Nanobody design against a YdhG-like protein from Asanoa

The target was a YdhG-like domain-containing protein from Asanoa, possibly a single domain of the full protein.

Target sequence: MRPVDTAVEPFLAAVADERRRADARALSALMAEVSGEPPALWAAGIVGFGTYHYRYESGREGDAPLVGFAPRKTQLVVYLVGGYEERYPQTLARLGPHKTGKGCLYLKRLADVDEGALRELIDRTVRVHRG

Starting nanobody: QVQLVESGGGLVQAGGSLRLSCTASGRTSDISASAWFRQAPGKEREFLATVDDILGDEYYMDSVKGRFTISRDKGKNTVYLQMDSLKPEDTAVYYCTAAHVMYPFIFYWGQGTQVTVSS

Structure prediction before any mutation:
Amino acid sequence: MRPVDTAVEPFLAAVADERRRADARALSALMAEVSGEPPALWAAGIVGFGTYHYRYESGREGDAPLVGFAPRKTQLVVYLVGGYEERYPQTLARLGPHKTGKGCLYLKRLADVDEGALRELIDRTVRVHRG
Amino acid sequence: QVQLVESGGGLVQAGGSLRLSCTASGRTSDISASAWFRQAPGKEREFLATVDDILGDEYYMDSVKGRFTISRDKGKNTVYLQMDSLKPEDTAVYYCTAAHVMYPFIFYWGQGTQVTVSS
Repeated sequence: MRPVDTAVEPFLAAVADERRRADARALSALMAEVSGEPPALWAAGIVGFGTYHYRYESGREGDAPLVGFAPRKTQLVVYLVGGYEERYPQTLARLGPHKTGKGCLYLKRLADVDEGALRELIDRTVRVHRG
Repeated sequence: QVQLVESGGGLVQAGGSLRLSCTASGRTSDISASAWFRQAPGKEREFLATVDDILGDEYYMDSVKGRFTISRDKGKNTVYLQMDSLKPEDTAVYYCTAAHVMYPFIFYWGQGTQVTVSS
């Protein structure tokens, strides 16, 4: 799967709440900085950064983003696929207010979390997929 | 693997309503987010709306906000797009998409369903 040919900026601009919009833009900048990759829109309304190629034993293959996020009505969803929730409990303990889900992390405000811890989670996830 | 099948497209007069359905089959328990895109002839694919499967939190583009509603019925593994106050400009092929957040991070697309809005 590859990113959709839809520009990301109009997607981010549609976030109605000014604080969430600013947080979404800041998170996009942070992920771009840590990954070294520009943002792109993927299916399911997810802003993704970079790509890695995967191949199943069956011979099926595809592409996936290294990390990503999605703005939602009330929160930001941060996609950290690769087992972050089991691998980095001490980093999560430093992060501040959040909720966890399968492969994703929910944040209400970037100002309320430890940027260093968030940066670490993003960096480690990028490294998992890059090898 | 997950398969997505859209239904509910068709011909409708301007001002009318249509409800699209997207039914997922296969390993659906790990779908994290679902979304609708559309593509009109000669135009790029356009993101419309998304819903998070855990929180049920939605997100809409301004072009459809107030007219379109995305929703999910977990019991039927179905995502809906309720389209009201339809305009000829809404004529497009509508695509259902989903994200499967297991390793690897997998994205799925349906085959699309045609919506035609006549004046």

The site on the target took in the N-terminus and an early helix around F11, a largely nonpolar stretch from L41 to I46, a strand bearing Y52, Y54 and Y56, and a polar loop from R72 to Q75. All structures and changes in binding described here were computed, and none was measured experimentally. Nanobody residues are numbered sequentially along the chain. Each design made one swap in the incumbent, the best design up to that point, and was compared with it.

The first design made the swap Y59I in CDR2. The tyrosine had lain against target F11, A14, V15 and P71 and hydrogen-bonded to the backbone of F11 and V15. Predicted affinity fell. Isoleucine kept only the contact with F11, probably because it is shorter and has no hydroxyl to offer the target backbone.

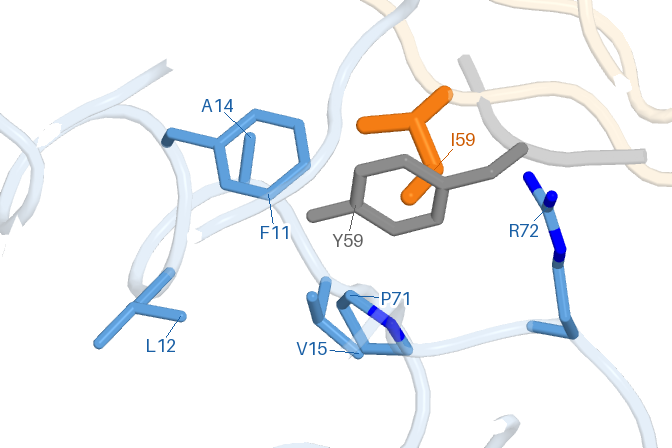
Y59I is shown with target F11, A14, V15 and P71, with the old side chain gray, the new one orange and target residues blue, as in all the close-ups. Dashes in these pictures mark polar contacts in a single prediction; a bond that most other predictions lack is treated as absent in the text.

D57N, also in CDR2, replaced an aspartate that rested on target R72, K73 and T74, hydrogen-bonding to the backbone of K73 and T74 and to the T74 side chain. The swap was predicted to impair binding. Asparagine still touched K73 and bonded to T74, but lost the backbone bonds. A carboxylate, which accepts hydrogen bonds at both oxygens, likely suited this basic loop better than a neutral amide.

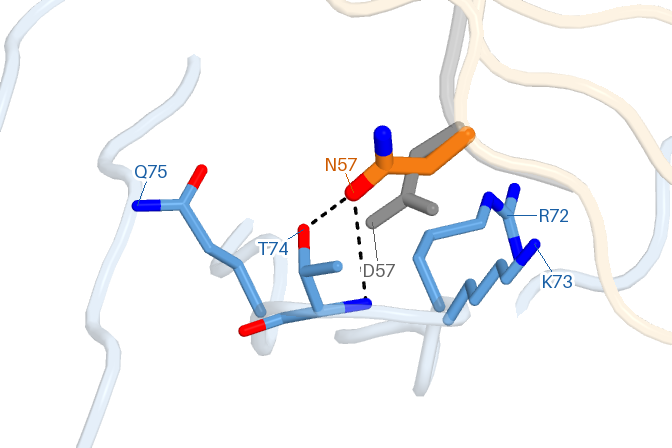
D57N is shown beside target R72, K73, T74 and Q75.

F107Y added a hydroxyl to a CDR3 ring that sat among target M1, W42, A43, I46 and P65. The result was a large predicted loss. The nanobody could no longer be placed reliably on the target, which suggested that this nonpolar pocket had no room or partner for the hydroxyl.

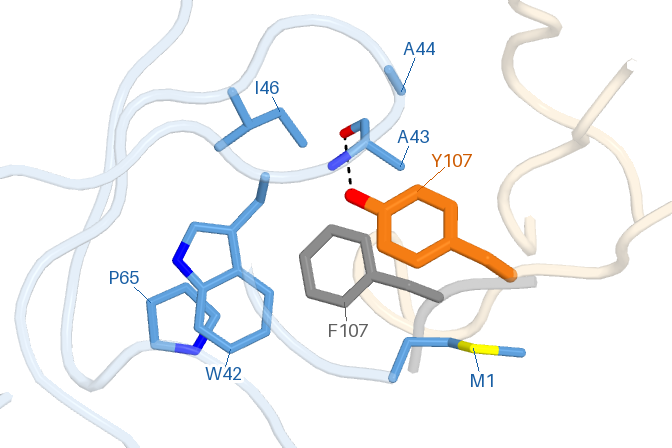
F107Y is shown among target M1, W42, A43, I46 and P65.

D52Y changed a CDR2 aspartate that touched and hydrogen-bonded to target Y106. Predicted affinity stayed about level, and the starting design remained the incumbent. The tyrosine lay against target A70 and R72 and bonded to the backbone of G45, while binder D57 gained a salt bridge to R72. These gains may have just offset the contacts that binder positions 52 and 55 lost with Y106.

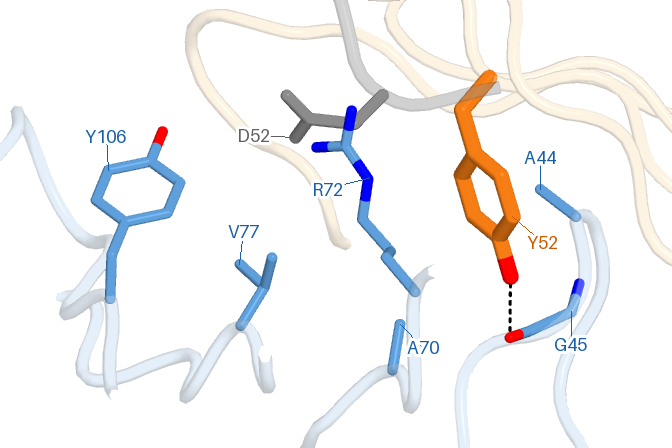
D52Y is shown with target G45, A70, R72 and Y106.

E58T altered a CDR2 residue whose contact with target K73 was a hydrogen bond between the two backbones. This swap was predicted to improve binding, and the design became the incumbent. The backbone bond survived, binder S29 and I54 reached target K102 and G101, and binder D57 traded its bond to the K73 backbone for one to that of Q75. Threonine favors an extended backbone and may have steadied the pairing.

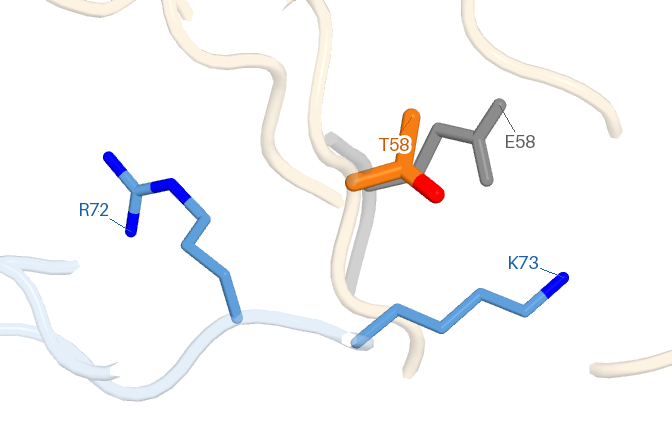
E58T is shown next to target R72 and K73.

T58D then put an aspartate in place of that threonine, the backbone partner of target K73. It was expected to reduce affinity. The aspartate formed a salt bridge with K73, but the backbone bond disappeared. Holding the main chain in place apparently mattered more here than matching the lysine's charge.

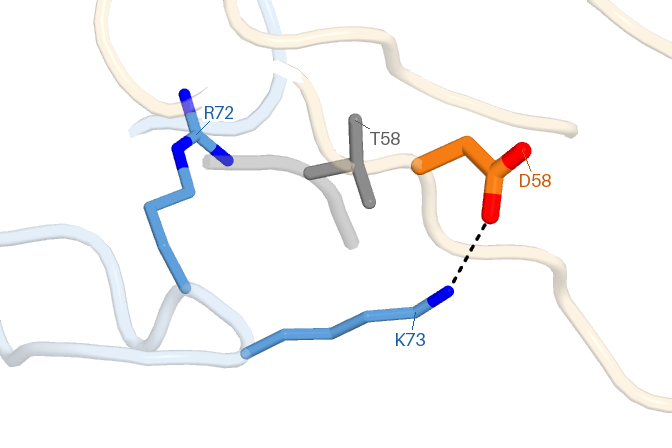
T58D is shown next to target R72 and K73.

F105T, in CDR3, removed a ring that nestled against target I46, P65, Y79 and V81, from a residue whose backbone bonded to target Y52. Predicted affinity fell sharply, and no dependable model of the complex emerged. A small polar side chain presumably left this hydrophobic hollow unfilled.

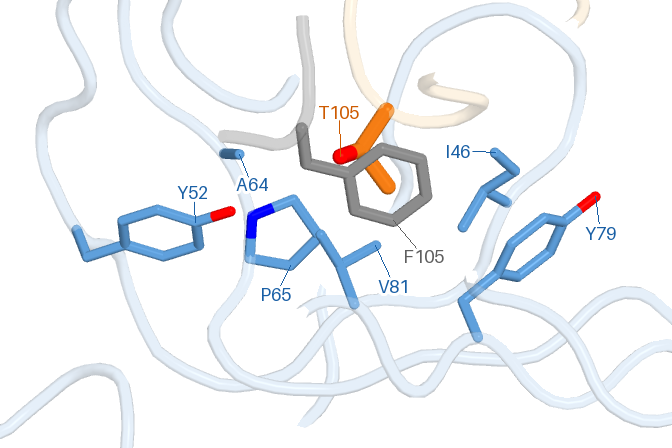
F105T is shown among target I46, Y52, P65, Y79 and V81.

M102Q replaced a CDR3 methionine that only grazed target V81. Predicted binding was essentially unchanged, and the swap was not kept. Glutamine touched target K102, while binder S29 and V101 lost their contacts with that lysine, so the swap seemed merely to redistribute contacts.

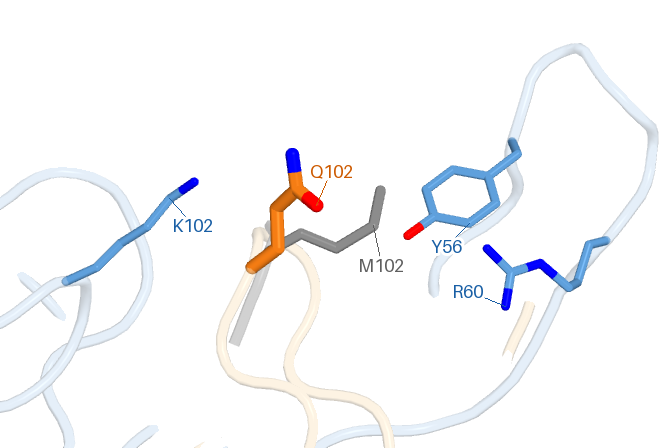
M102Q is shown with target Y56, R60 and K102.

D52Y was next made in the incumbent carrying T58, where the aspartate still bonded to target Y106. In this setting it was predicted to impair binding. The tyrosine again met target A70 and R72, but made no bond to G45, and the contacts of binder S29 and I54 that had arrived with T58 were lost. The same swap may have cost more because there was now more to disturb.

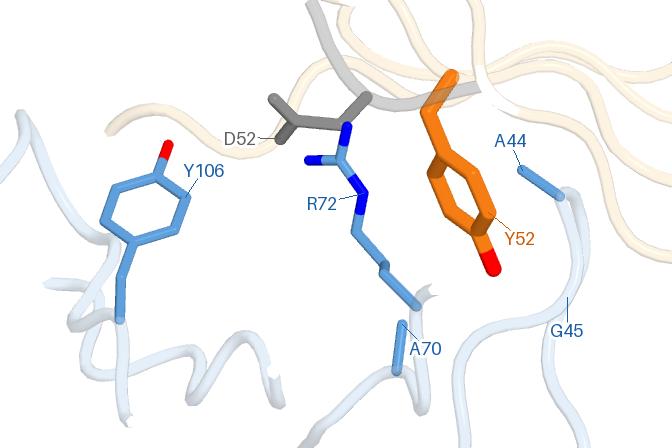
D52Y in the T58 background is shown with target G45, A70, R72 and Y106.

D57Y put an aromatic ring in place of the aspartate that rested on target R72 to T74 and bonded to T74 and Q75. It was expected to reduce affinity greatly, and the binding mode became uncertain. As with asparagine, the charge was gone, and the added bulk probably crowded the loop as well.

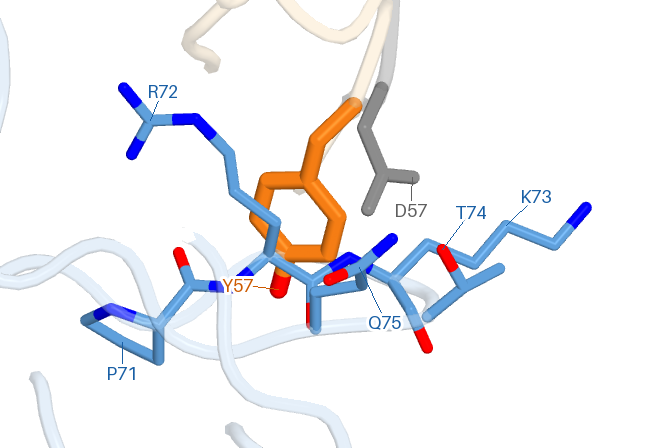
D57Y, laid onto the incumbent's pose, is shown against target P71 to Q75.

A35W enlarged a CDR1 alanine that touched target A44. A large predicted loss followed, with no trustworthy placement of the nanobody. Alanine facing alanine implied a close approach, which likely left no space for an indole ring.

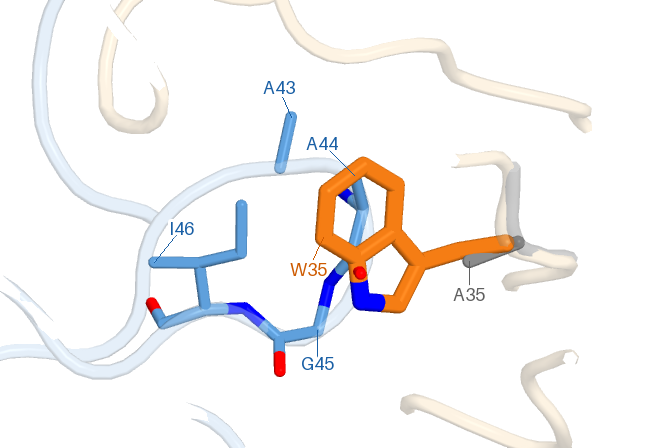
A35W, laid onto the incumbent's pose, is shown against target A43, A44, G45 and I46.

I106E changed a CDR3 isoleucine that, in the incumbent, only brushed target Y54, Y56 and R60. Predicted affinity rose, and this design took over as incumbent, carrying T58 and E106. The glutamate lay along both tyrosines, hydrogen-bonded to Y56 and formed a salt bridge with R60. Elsewhere, binder D30 paired with target K102. The glutamate's reach and charge plausibly engaged polar groups that isoleucine could not use.

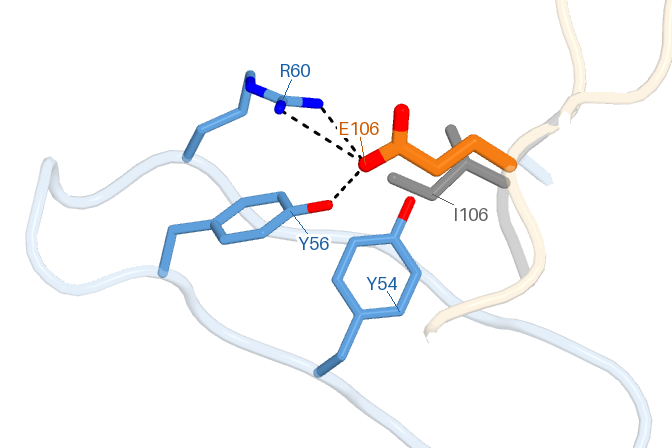
I106E is shown with target Y54, Y56 and R60.

Y108V replaced a CDR3 tyrosine with only marginal contact to target M1 and R60. The swap was predicted to impair binding severely. Valine still skimmed R60, and binder Y103 lost touch with target V81, but such small changes did not explain the result. The tyrosine may have supported the shape of CDR3.

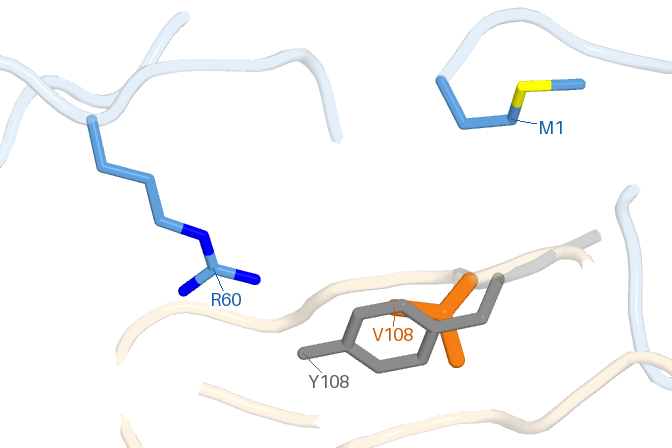
Y108V is shown near target M1 and R60.

F105P returned to the CDR3 ring seated against target I46, P65, Y79 and V81. Predicted affinity dropped steeply. Proline kept only the contact with V81. Like threonine, it was probably too small for the hollow, so being nonpolar was not enough.

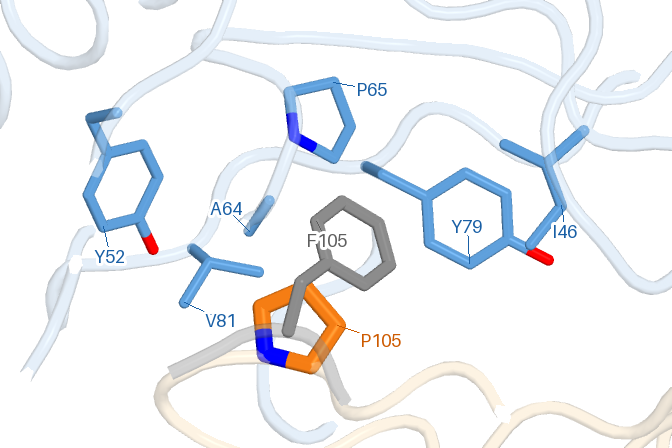
F105P is shown among target I46, P65, Y79 and V81.

F107I put a branched aliphatic side chain where the CDR3 ring met target M1, W42, A43, I46 and P65. This was a large predicted loss. Isoleucine retained M1, W42 and A43 but fell short of I46 and P65. Together with the tyrosine result, this pointed to a pocket closely matched to phenylalanine in size and polarity.

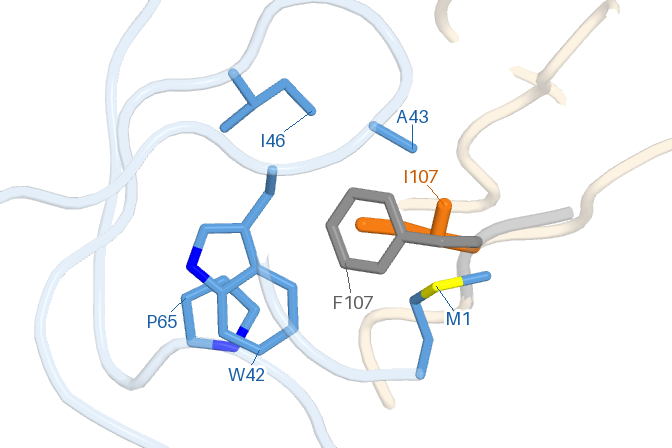
F107I is shown among target M1, W42, A43, I46 and P65.

D52L replaced the CDR2 aspartate, which in this incumbent made only light contact with target R72 and Y106. It was predicted to impair binding greatly. Leucine found no stable partner, and binder D57 lost its bonds to the backbone of target T74 and Q75. The aspartate may have helped position CDR2, a role for which tyrosine's own contacts could compensate at least in part and leucine could not.

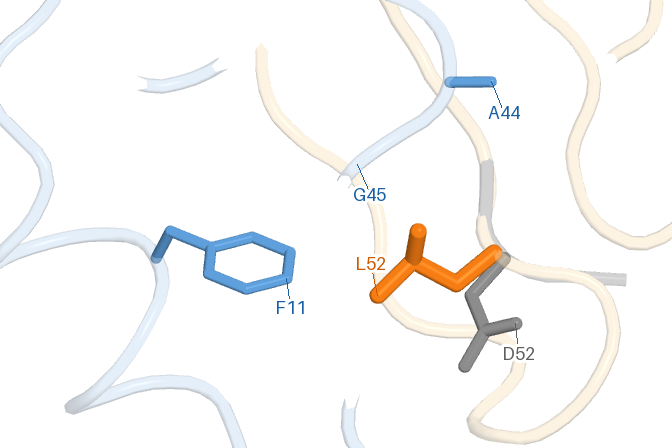
D52L is shown with target F11, A44 and G45, with the old binder laid onto the new pose.

P104R changed a CDR3 proline that lay against target Y52, Y54 and Y56. The swap was expected to enhance affinity, and it was kept. Arginine stayed against Y54 and hydrogen-bonded to Y52 and Y56. Binder I31 and D53 engaged target K102 as binder D30 let go, and binder S32 bonded to target Y79. Arginine likely suited the tyrosines because it could both lie on a ring and donate hydrogen bonds, although the shifts elsewhere may have contributed.

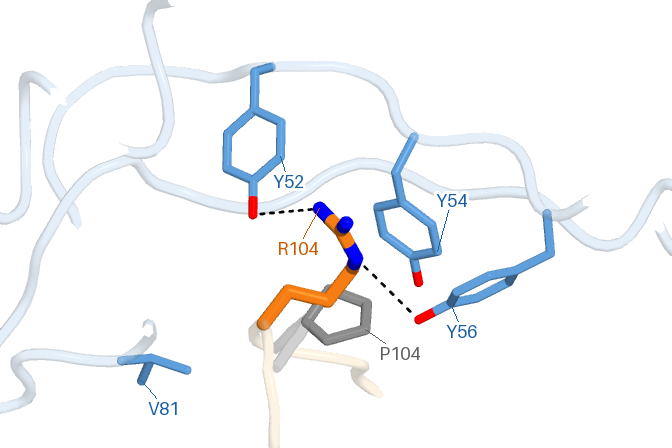
P104R is shown with target Y52, Y54, Y56 and V81.

The best design overall carried E58T, I106E and P104R. Its predicted binding was far better than that of the starting nanobody, and its interface was modelled with confidence.

Final nanobody: QVQLVESGGGLVQAGGSLRLSCTASGRTSDISASAWFRQAPGKEREFLATVDDILGDTYYMDSVKGRFTISRDKGKNTVYLQMDSLKPEDTAVYYCTAAHVMYRFEFYWGQGTQVTVSS

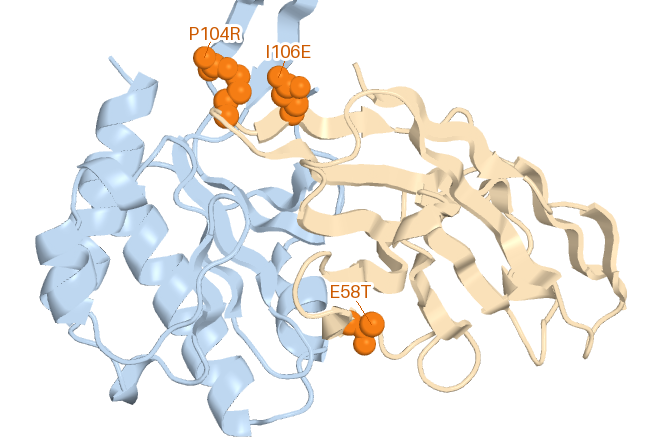
The whole final complex is shown with the target pale blue, the binder pale orange and the side chains that differ from the start as orange spheres.

The predictions favored a nonpolar center with well-matched polar contacts around it. The center called for phenylalanine at binder 105, against target I46, P65, Y79 and V81, and at binder 107, against target M1, W42, A43 and P65, with a small residue at binder 35 facing target A44. The target's Y52, Y54, Y56 and R60 were best served by long, charged, hydrogen-bonding side chains, arginine at binder 104 and glutamate at binder 106. In CDR2, the predictions favored aspartate at 57 and threonine at 58 along the target's R72 to Q75 loop, and tyrosine at 59 against the helix bearing target F11. They argued against shrinking either phenylalanine, adding a hydroxyl at binder 107, putting bulk at binder 35, removing the charge at binder 57, or trading the backbone bond at binder 58 for a salt bridge. They also favored keeping binder D52 and Y108, where swaps could bring large predicted losses even when direct contact with the target was slight.